# Single-residue edits to a nanobody designed against terminase

Target, terminase: MAIKKELTKEERVKKEINRLKRIYKDMPKDTLLVVEGLIVEAADLRVRLEDIRKDLDENGYDEMFSQSENQDPYERERPQARRYISMNKNYQSIMKQLGDYVPKIPPEPKKKSDGFDEFVMDR

Starting nanobody, numbered sequentially along the chain: QVQLQESGGGLVQAGGSLRLSCAASGGALSLYDMGWFRQAPGKEREFVAASDWSGGSTYYADSVRGRFTISRDNAKNTVYLEMNSLKPEDTAVYYCAAIAMPPPPYPTVDNVNFWGQGTQVTVSS

Predicted complex (target, then binder):
Amino acid sequence: MAIKKELTKEERVKKEINRLKRIYKDMPKDTLLVVEGLIVEAADLRVRLEDIRKDLDENGYDEMFSQSENQDPYERERPQARRYISMNKNYQSIMKQLGDYVPKIPPEPKKKSDGFDEFVMDR
Amino acid sequence: QVQLQESGGGLVQAGGSLRLSCAASGGALSLYDMGWFRQAPGKEREFVAASDWSGGSTYYADSVRGRFTISRDNAKNTVYLEMNSLKPEDTAVYYCAAIAMPPPPYPTVDNVNFWGQGTQVTVSS
């Protein structure tokens, strides 16, 4: 009967930063200097998006809202849904930029399709 | 830029099985959540399955849950879709997709950064 310890937001961001840094660990120093800022931004956005997504899953995209106690409530989109859309676009843009810095993966010279040779695609 | 190439499609009888592969070049799949979408003639492209960057969280469309299994091998830069108990309505072009972040409940086409070229799967009765 172990009690699971949930990571704090800061711990989750640090974990994601470390994941992204491992992808770039063998890059030239100049490349690492450029991508470090993008890595931090991407990690922060991914963690925030995970939290907003959890809230949207649990509580829905819409809420009942009334401008005053004397008016009937009506359904409207929650602010979190709008924030998710905007932040997701920013995250996608940053991930595309990070992808541009990943070095080309060389052909796999050791493993020529691991013994099945159906439609091996070379460039 | 990442390039995605699907393989493994073909003609199969209803009730049969097929395994799709998606090989990436020009980038690392470990940056992305990965998924599969499909498009039948005259219909919109729809979500099938997704795997987070680690493979630890997977998501499936209701129409394929329990029949399809997504997996990934980041060391080989490859994503797989194992399709079992195939039905004629599974007939479609299947696209591999690199996804920045799946939104709830499933990724949509708007979440896809890069698409593959597609592979045809035809399930005959």

All structures and outcomes described here are computational predictions, and none has been confirmed by experiment.

## 1. P103I

The first candidate carries P103I in CDR3 and is predicted to bind more weakly than the template, meaning the best design so far. P103 only grazes target R53, yet with isoleucine the nanobody cannot be placed reliably. Proline restricts the backbone, so it may contribute more through loop shape than through contact. The template keeps P103.

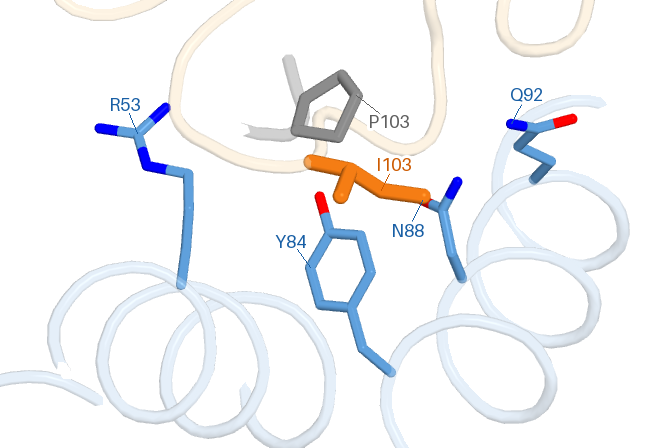
P103I laid onto the template's pose, with the old side chain gray, the new one orange and target R53, Y84, N88 and Q92 blue. These views use one predicted model apiece and draw its polar contacts as dashes; a bond that most other predictions lack is treated as absent in the text.

## 2. Y32V

With Y32V in CDR1, predicted binding deteriorates relative to the template. Y32 lightly touches target M95 and G99, whereas the valine candidate has no dependable binding mode. A short, branched side chain may be unable to cover the surface that a ring reaches. The edit is dropped.

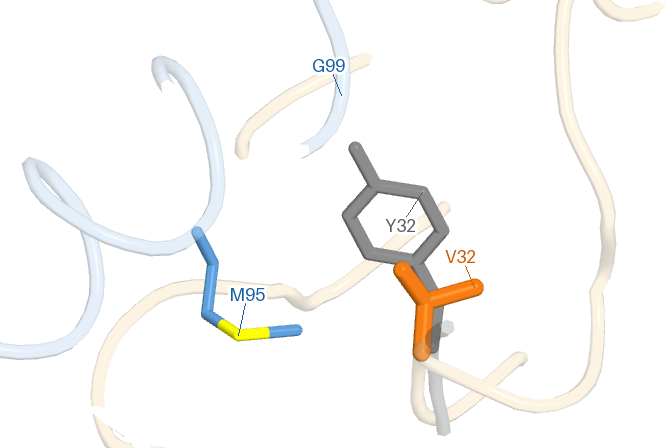
Y32V on the template's pose, beside target M95 and G99.

## 3. L31R

Consider next L31R in CDR1, which is predicted to hurt binding. L31 rests against target I23 and M95, and with arginine no convincing complex emerges. The likely difficulty is that a charged group gains little from these nonpolar neighbours to repay the loss of its surrounding water. Leucine stays.

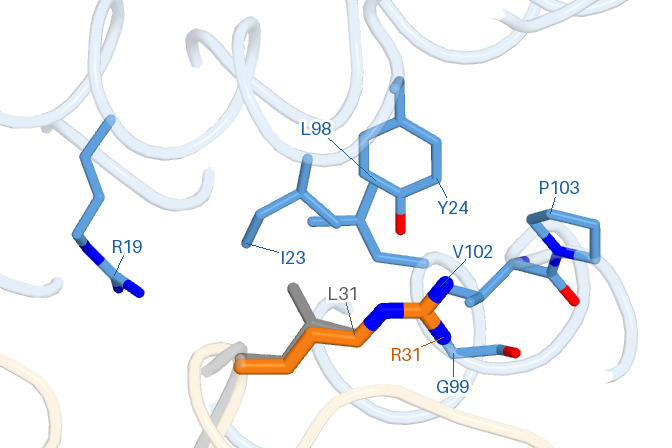
L31R on the template's pose, near target R19, I23 and Y24.

## 4. L31W

Against the template, L31W likely loses on predicted binding. Leucine's fit against target I23 and M95 gives way to an uncertain placement of the whole nanobody. Tryptophan is largely nonpolar but much bulkier, which suggests that size and shape matter here alongside hydrophobicity. The edit is set aside.

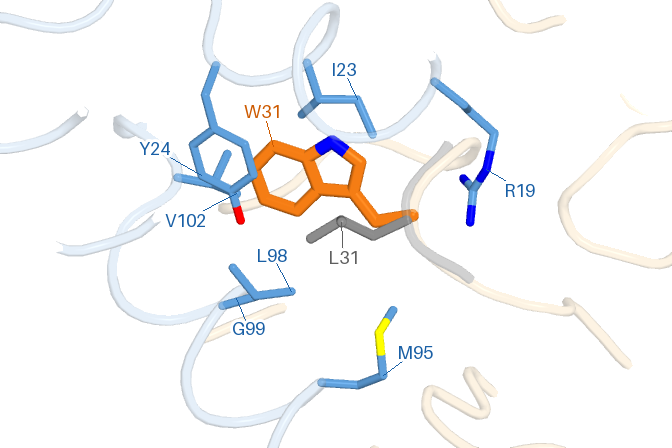
L31W on the template's pose, among target I23, Y24 and M95.

## 5. L31E

The L31E candidate is expected to be less able to bind than the template. It finds no settled position, whereas leucine nestles against target I23 and M95. Glutamate is closer to leucine in size, but burying a carboxylate on this hydrophobic patch is probably costly. The template is unchanged.

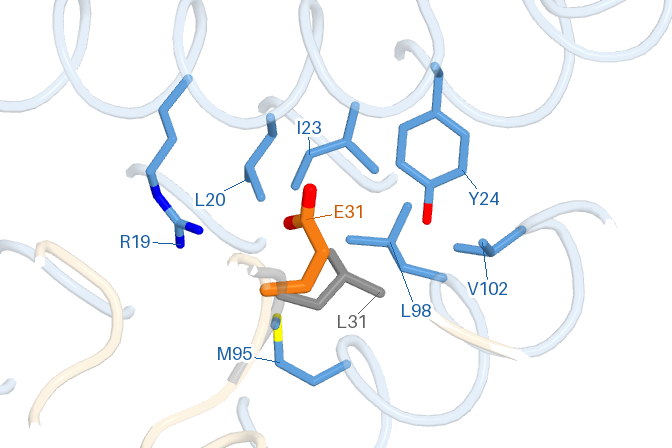
L31E on the template's pose, facing target L20, I23 and M95.

## 6. L31G

Computed against the template, L31G is negative for binding and is not kept. Glycine removes the side chain that meets target I23 and M95, and the complex becomes poorly defined. Since glycine adds neither charge nor bulk, leucine's own packing appears to matter, although a more flexible CDR1 could also contribute.

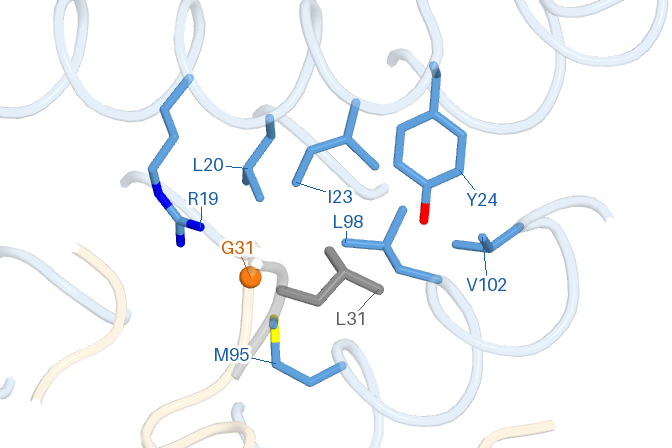
L31G on the template's pose, with target I23, M95 and L98.

## 7. Y32L

The candidate bearing Y32L is predicted to bind more weakly than the template. Tyrosine's contact with target M95 and G99 is marginal, yet leucine, like valine, leaves the docking uncertain. Both aliphatic replacements are hydrophobic, so the missing feature may be the flat aromatic ring. Y32 stays.

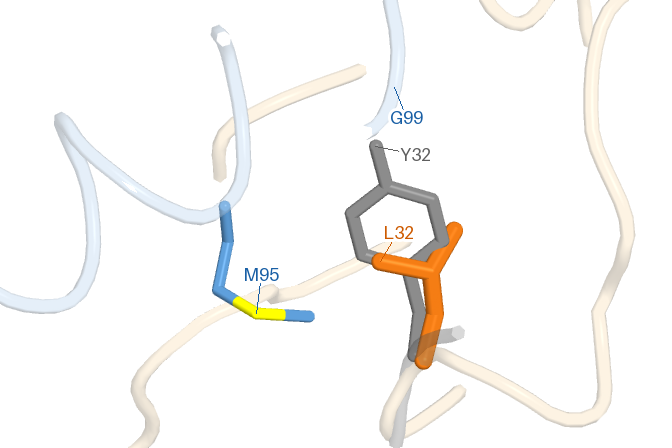
Y32L on the template's pose, next to target M95 and G99.

## 8. D33R

With D33R in CDR1, modelled binding falls below that of the template. D33 forms a salt bridge with target R46, and the charge reversal yields no trustworthy arrangement of the two chains. Replacing an attractive pair with two neighbouring positive charges is a plausible cause. Aspartate is retained.

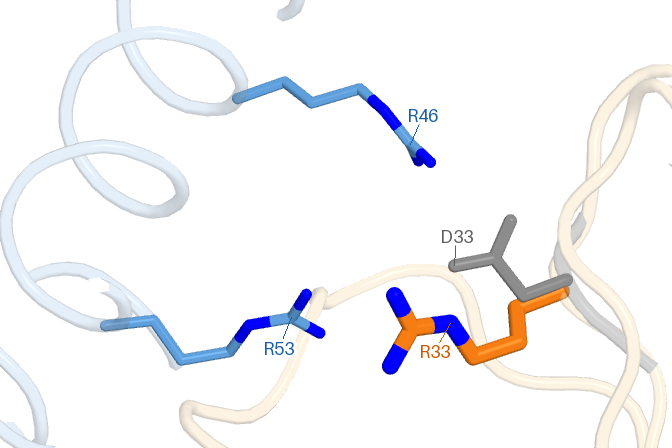
D33R on the template's pose, opposite target R46 and R53.

## 9. N113R

Turning to CDR3, N113R is expected to harm binding. The small, neutral N113 lies against target K96, while the arginine candidate lacks a credible docked position. A longer, positive side chain could crowd or repel that lysine. The edit is discarded.

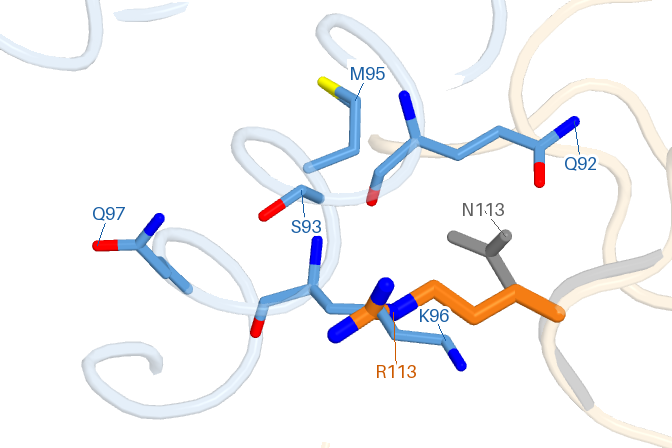
N113R on the template's pose, alongside target Q92, M95 and K96.

## 10. P102W

Compared with the template, P102W in CDR3 likely loses on modelled binding. P102 hydrogen-bonds to target R53 through its backbone, and with tryptophan the binding mode is unresolved. That bond does not require a proline side chain, so the large indole may instead disturb how the loop sits. The template keeps proline.

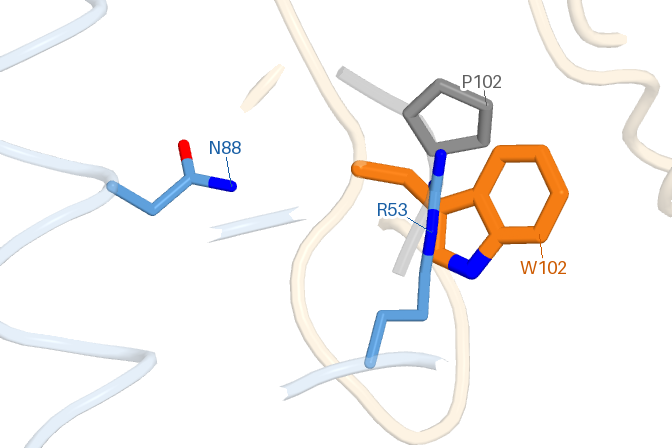
P102W with target R53 and N88.

## 11. M101E

The M101E edit in CDR3 is predicted to leave the nanobody less able to bind. M101 fits against target L49, E50 and Y91, but glutamate gives no reliable complex. Its charge would probably be unwelcome both beside the leucine and aromatic ring and near the acidic E50. Methionine remains.

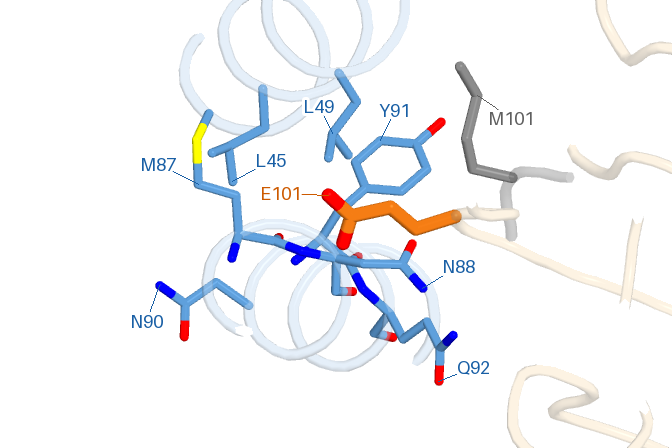
M101E on the template's pose, near target L49, N88 and Y91.

## 12. A28D

The computed outcome of A28D in CDR1 is essentially flat for binding. Neither alanine nor aspartate holds a steady contact with the target. The nanobody shifts, bringing its L31, Y32 and M101 against target R19, I23 and M95, respectively, but these added contacts bring no clear advantage. The edit is not adopted.

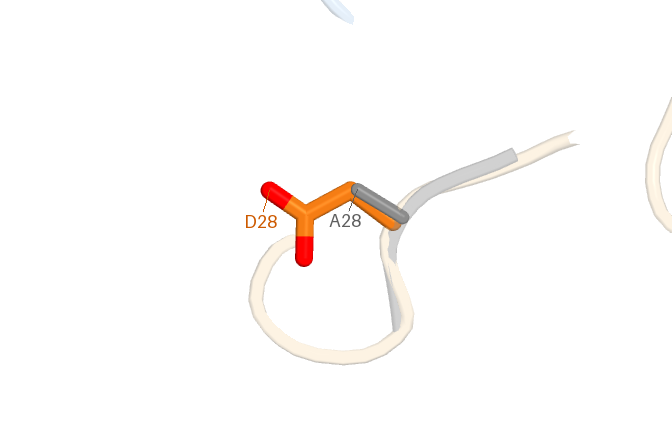
A28D, with the template laid onto the candidate's pose and no target residue close enough to draw.

## 13. L31K

On evaluation, the L31K candidate is predicted to bind more weakly than the template. Replacing the leucine that covers target I23 and M95 again leaves the nanobody's position in doubt. Taken together, the charged, bulky and minimal replacements suggest a need for a medium-sized hydrophobic side chain. L31 is retained.

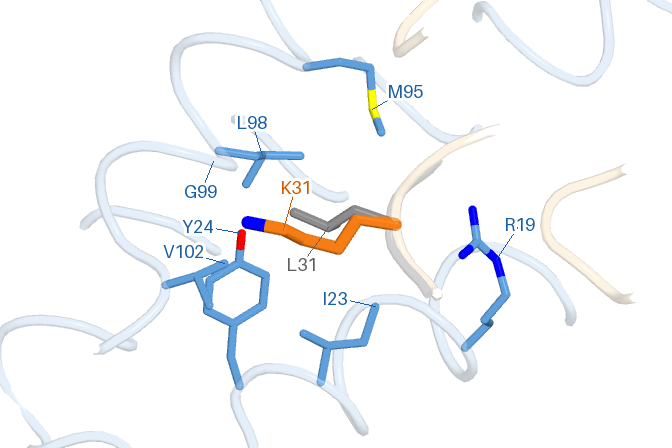
L31K on the template's pose, beside target I23, Y24 and M95.

## 14. P104R

With P104R in CDR3, predicted binding improves greatly, and this candidate becomes the template. P104 sits against target R53 and D57, whereas R104 only brushes those residues and target Y84. The nanobody also shifts, and its framework residue Q1 gains backbone-to-backbone hydrogen bonds with target D100 and V102, plus a further hydrogen bond to D100.

The light contacts of R104 do not by themselves explain so large a gain. Arginine complements the charge of target D57, and removing proline may let the loop settle in a way that brings the nanobody's N-terminus onto the target.

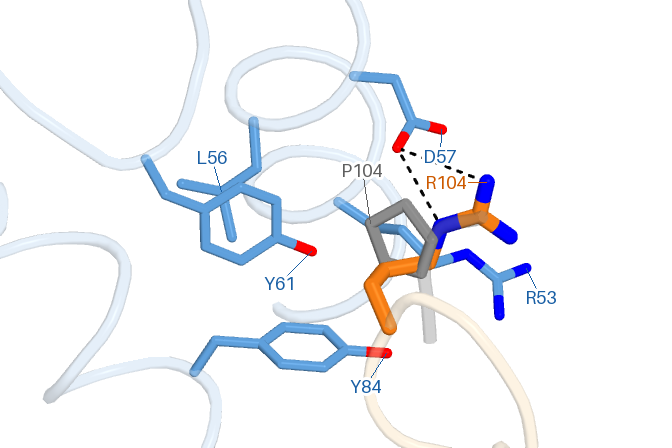
P104R with target R53, D57, Y61 and Y84.

## 15. D110Y

Consider now D110Y in CDR3, which is predicted to hurt binding severely. In the new template D110 only skims target Q92, yet tyrosine leaves no well-defined complex. So faint a contact does not account for the loss; aspartate may support the loop's conformation, or the ring may not fit. The edit is rejected.

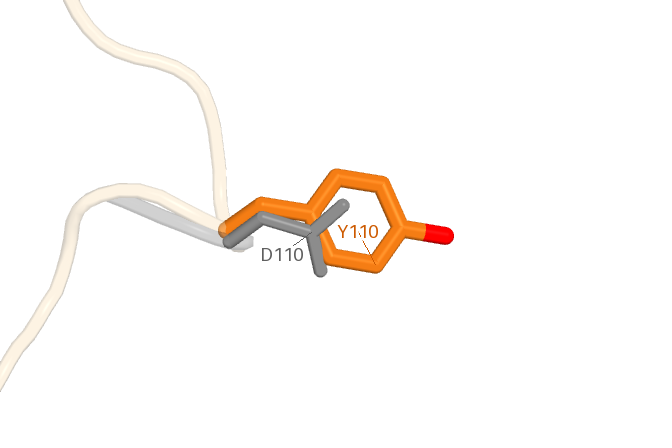
D110Y on the template's pose, with no target residue close enough to draw.

## 16. Y32F

Against the template, Y32F in CDR1 likely wins on predicted binding. In the template, Y32 lies against target M95 and G99 and hydrogen-bonds to their backbone. Phenylalanine keeps the packing and gives up those bonds. Elsewhere, the nanobody gains hydrogen bonds to target Q92 from N113 and from the backbones of D110 and N111.

Read alongside valine and leucine, which were tried on the earlier template, this suggests that the ring is useful and the hydroxyl dispensable. F32 is carried forward.

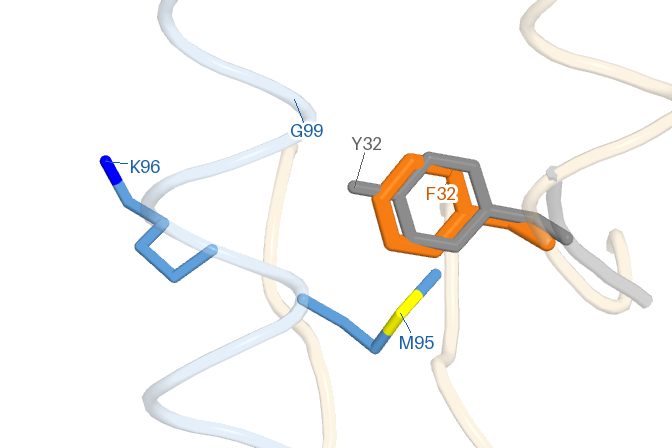
Y32F with target M95, K96 and G99.

## 17. P102I

The P102I edit in CDR3 is expected to leave the nanobody better able to bind. Isoleucine makes the same backbone hydrogen bond to target R53 as proline, so the contacts do not explain the gain. A branched residue of moderate size may suit the loop better than proline or tryptophan, although tryptophan was tried on a different template. I102 joins the template.

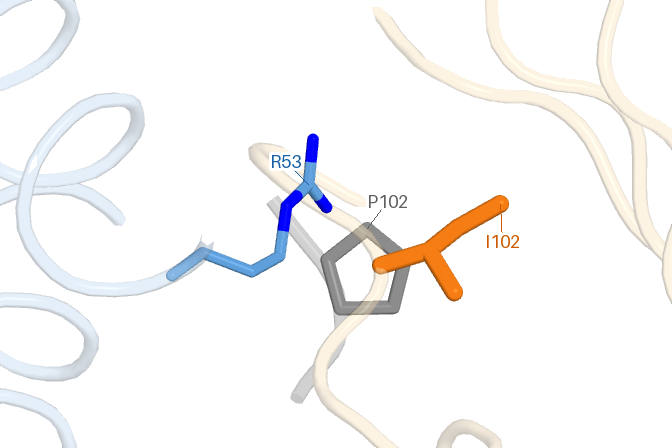
P102I with target R53.

## 18. W53Q

Computed against the template, W53Q in CDR2 is about neutral for binding. W53 leans on target R19 and R46, while glutamine instead hydrogen-bonds to R19. The polar bond may roughly compensate for the lost packing of an aromatic ring against arginines. The template keeps W53.

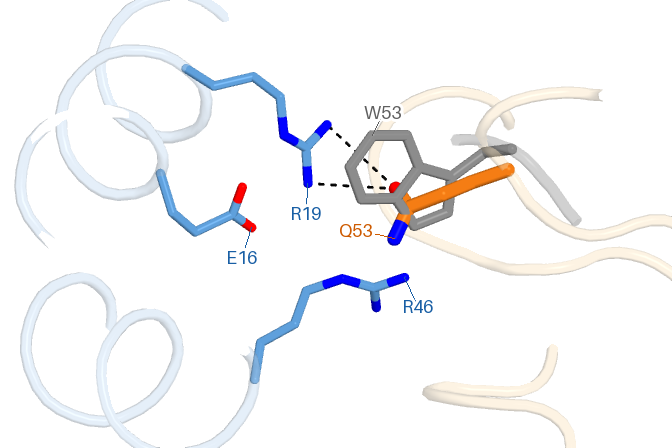
W53Q with target E16, R19 and R46.

## The resulting design and what terminase asks of a binder

The best design combines P104R, Y32F and P102I, and is predicted to bind far better than the starting nanobody, with a confidently modelled interface.

Final sequence: QVQLQESGGGLVQAGGSLRLSCAASGGALSLFDMGWFRQAPGKEREFVAASDWSGGSTYYADSVRGRFTISRDNAKNTVYLEMNSLKPEDTAVYYCAAIAMIPRPYPTVDNVNFWGQGTQVTVSS

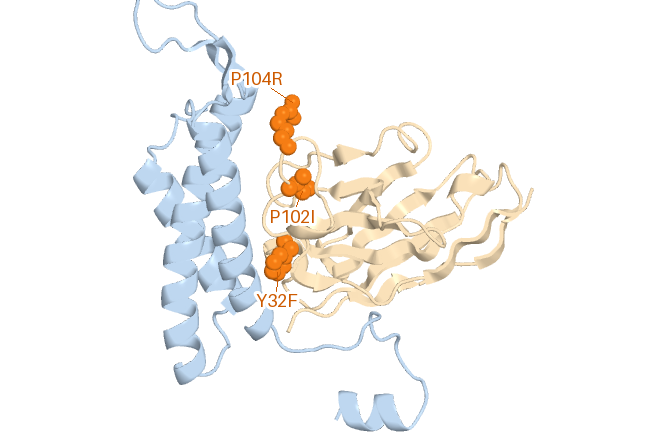
The final complex, with the target pale blue, the nanobody pale orange and the side chains introduced by Y32F, P102I and P104R as orange spheres.

The predictions favor a hydrophobic centre on the binder. L31 meets target I23, Y24 and M95, while F32 covers target M95 and G99. In CDR3, A100 and M101 share target Y91, with M101 also reaching target L49 and its neighbours. The preferred side chains are leucine at 31, an aromatic ring without the hydroxyl at 32, and methionine rather than an acid at 101.

Polar contacts surround this centre. Arginine is favored at binder position 104 and forms a salt bridge with target D57 in the final model, while isoleucine is favored at 102, where the backbone engages target R53. Binder D110, N111 and N113 hydrogen-bond to target Q92, and binder Q1 and V2 pair with the target backbone at G99, D100 and V102. Binder position 28 accepts alanine or aspartate, and 53 accepts tryptophan or glutamine.

On the templates tried, the predictions disfavor charge, great bulk or glycine at binder position 31, valine or leucine at 32, and large aromatic residues at 102 or 110. They also favor keeping proline at 103 and avoiding arginine at 33 and 113, where the starting residues face positive charges on the target.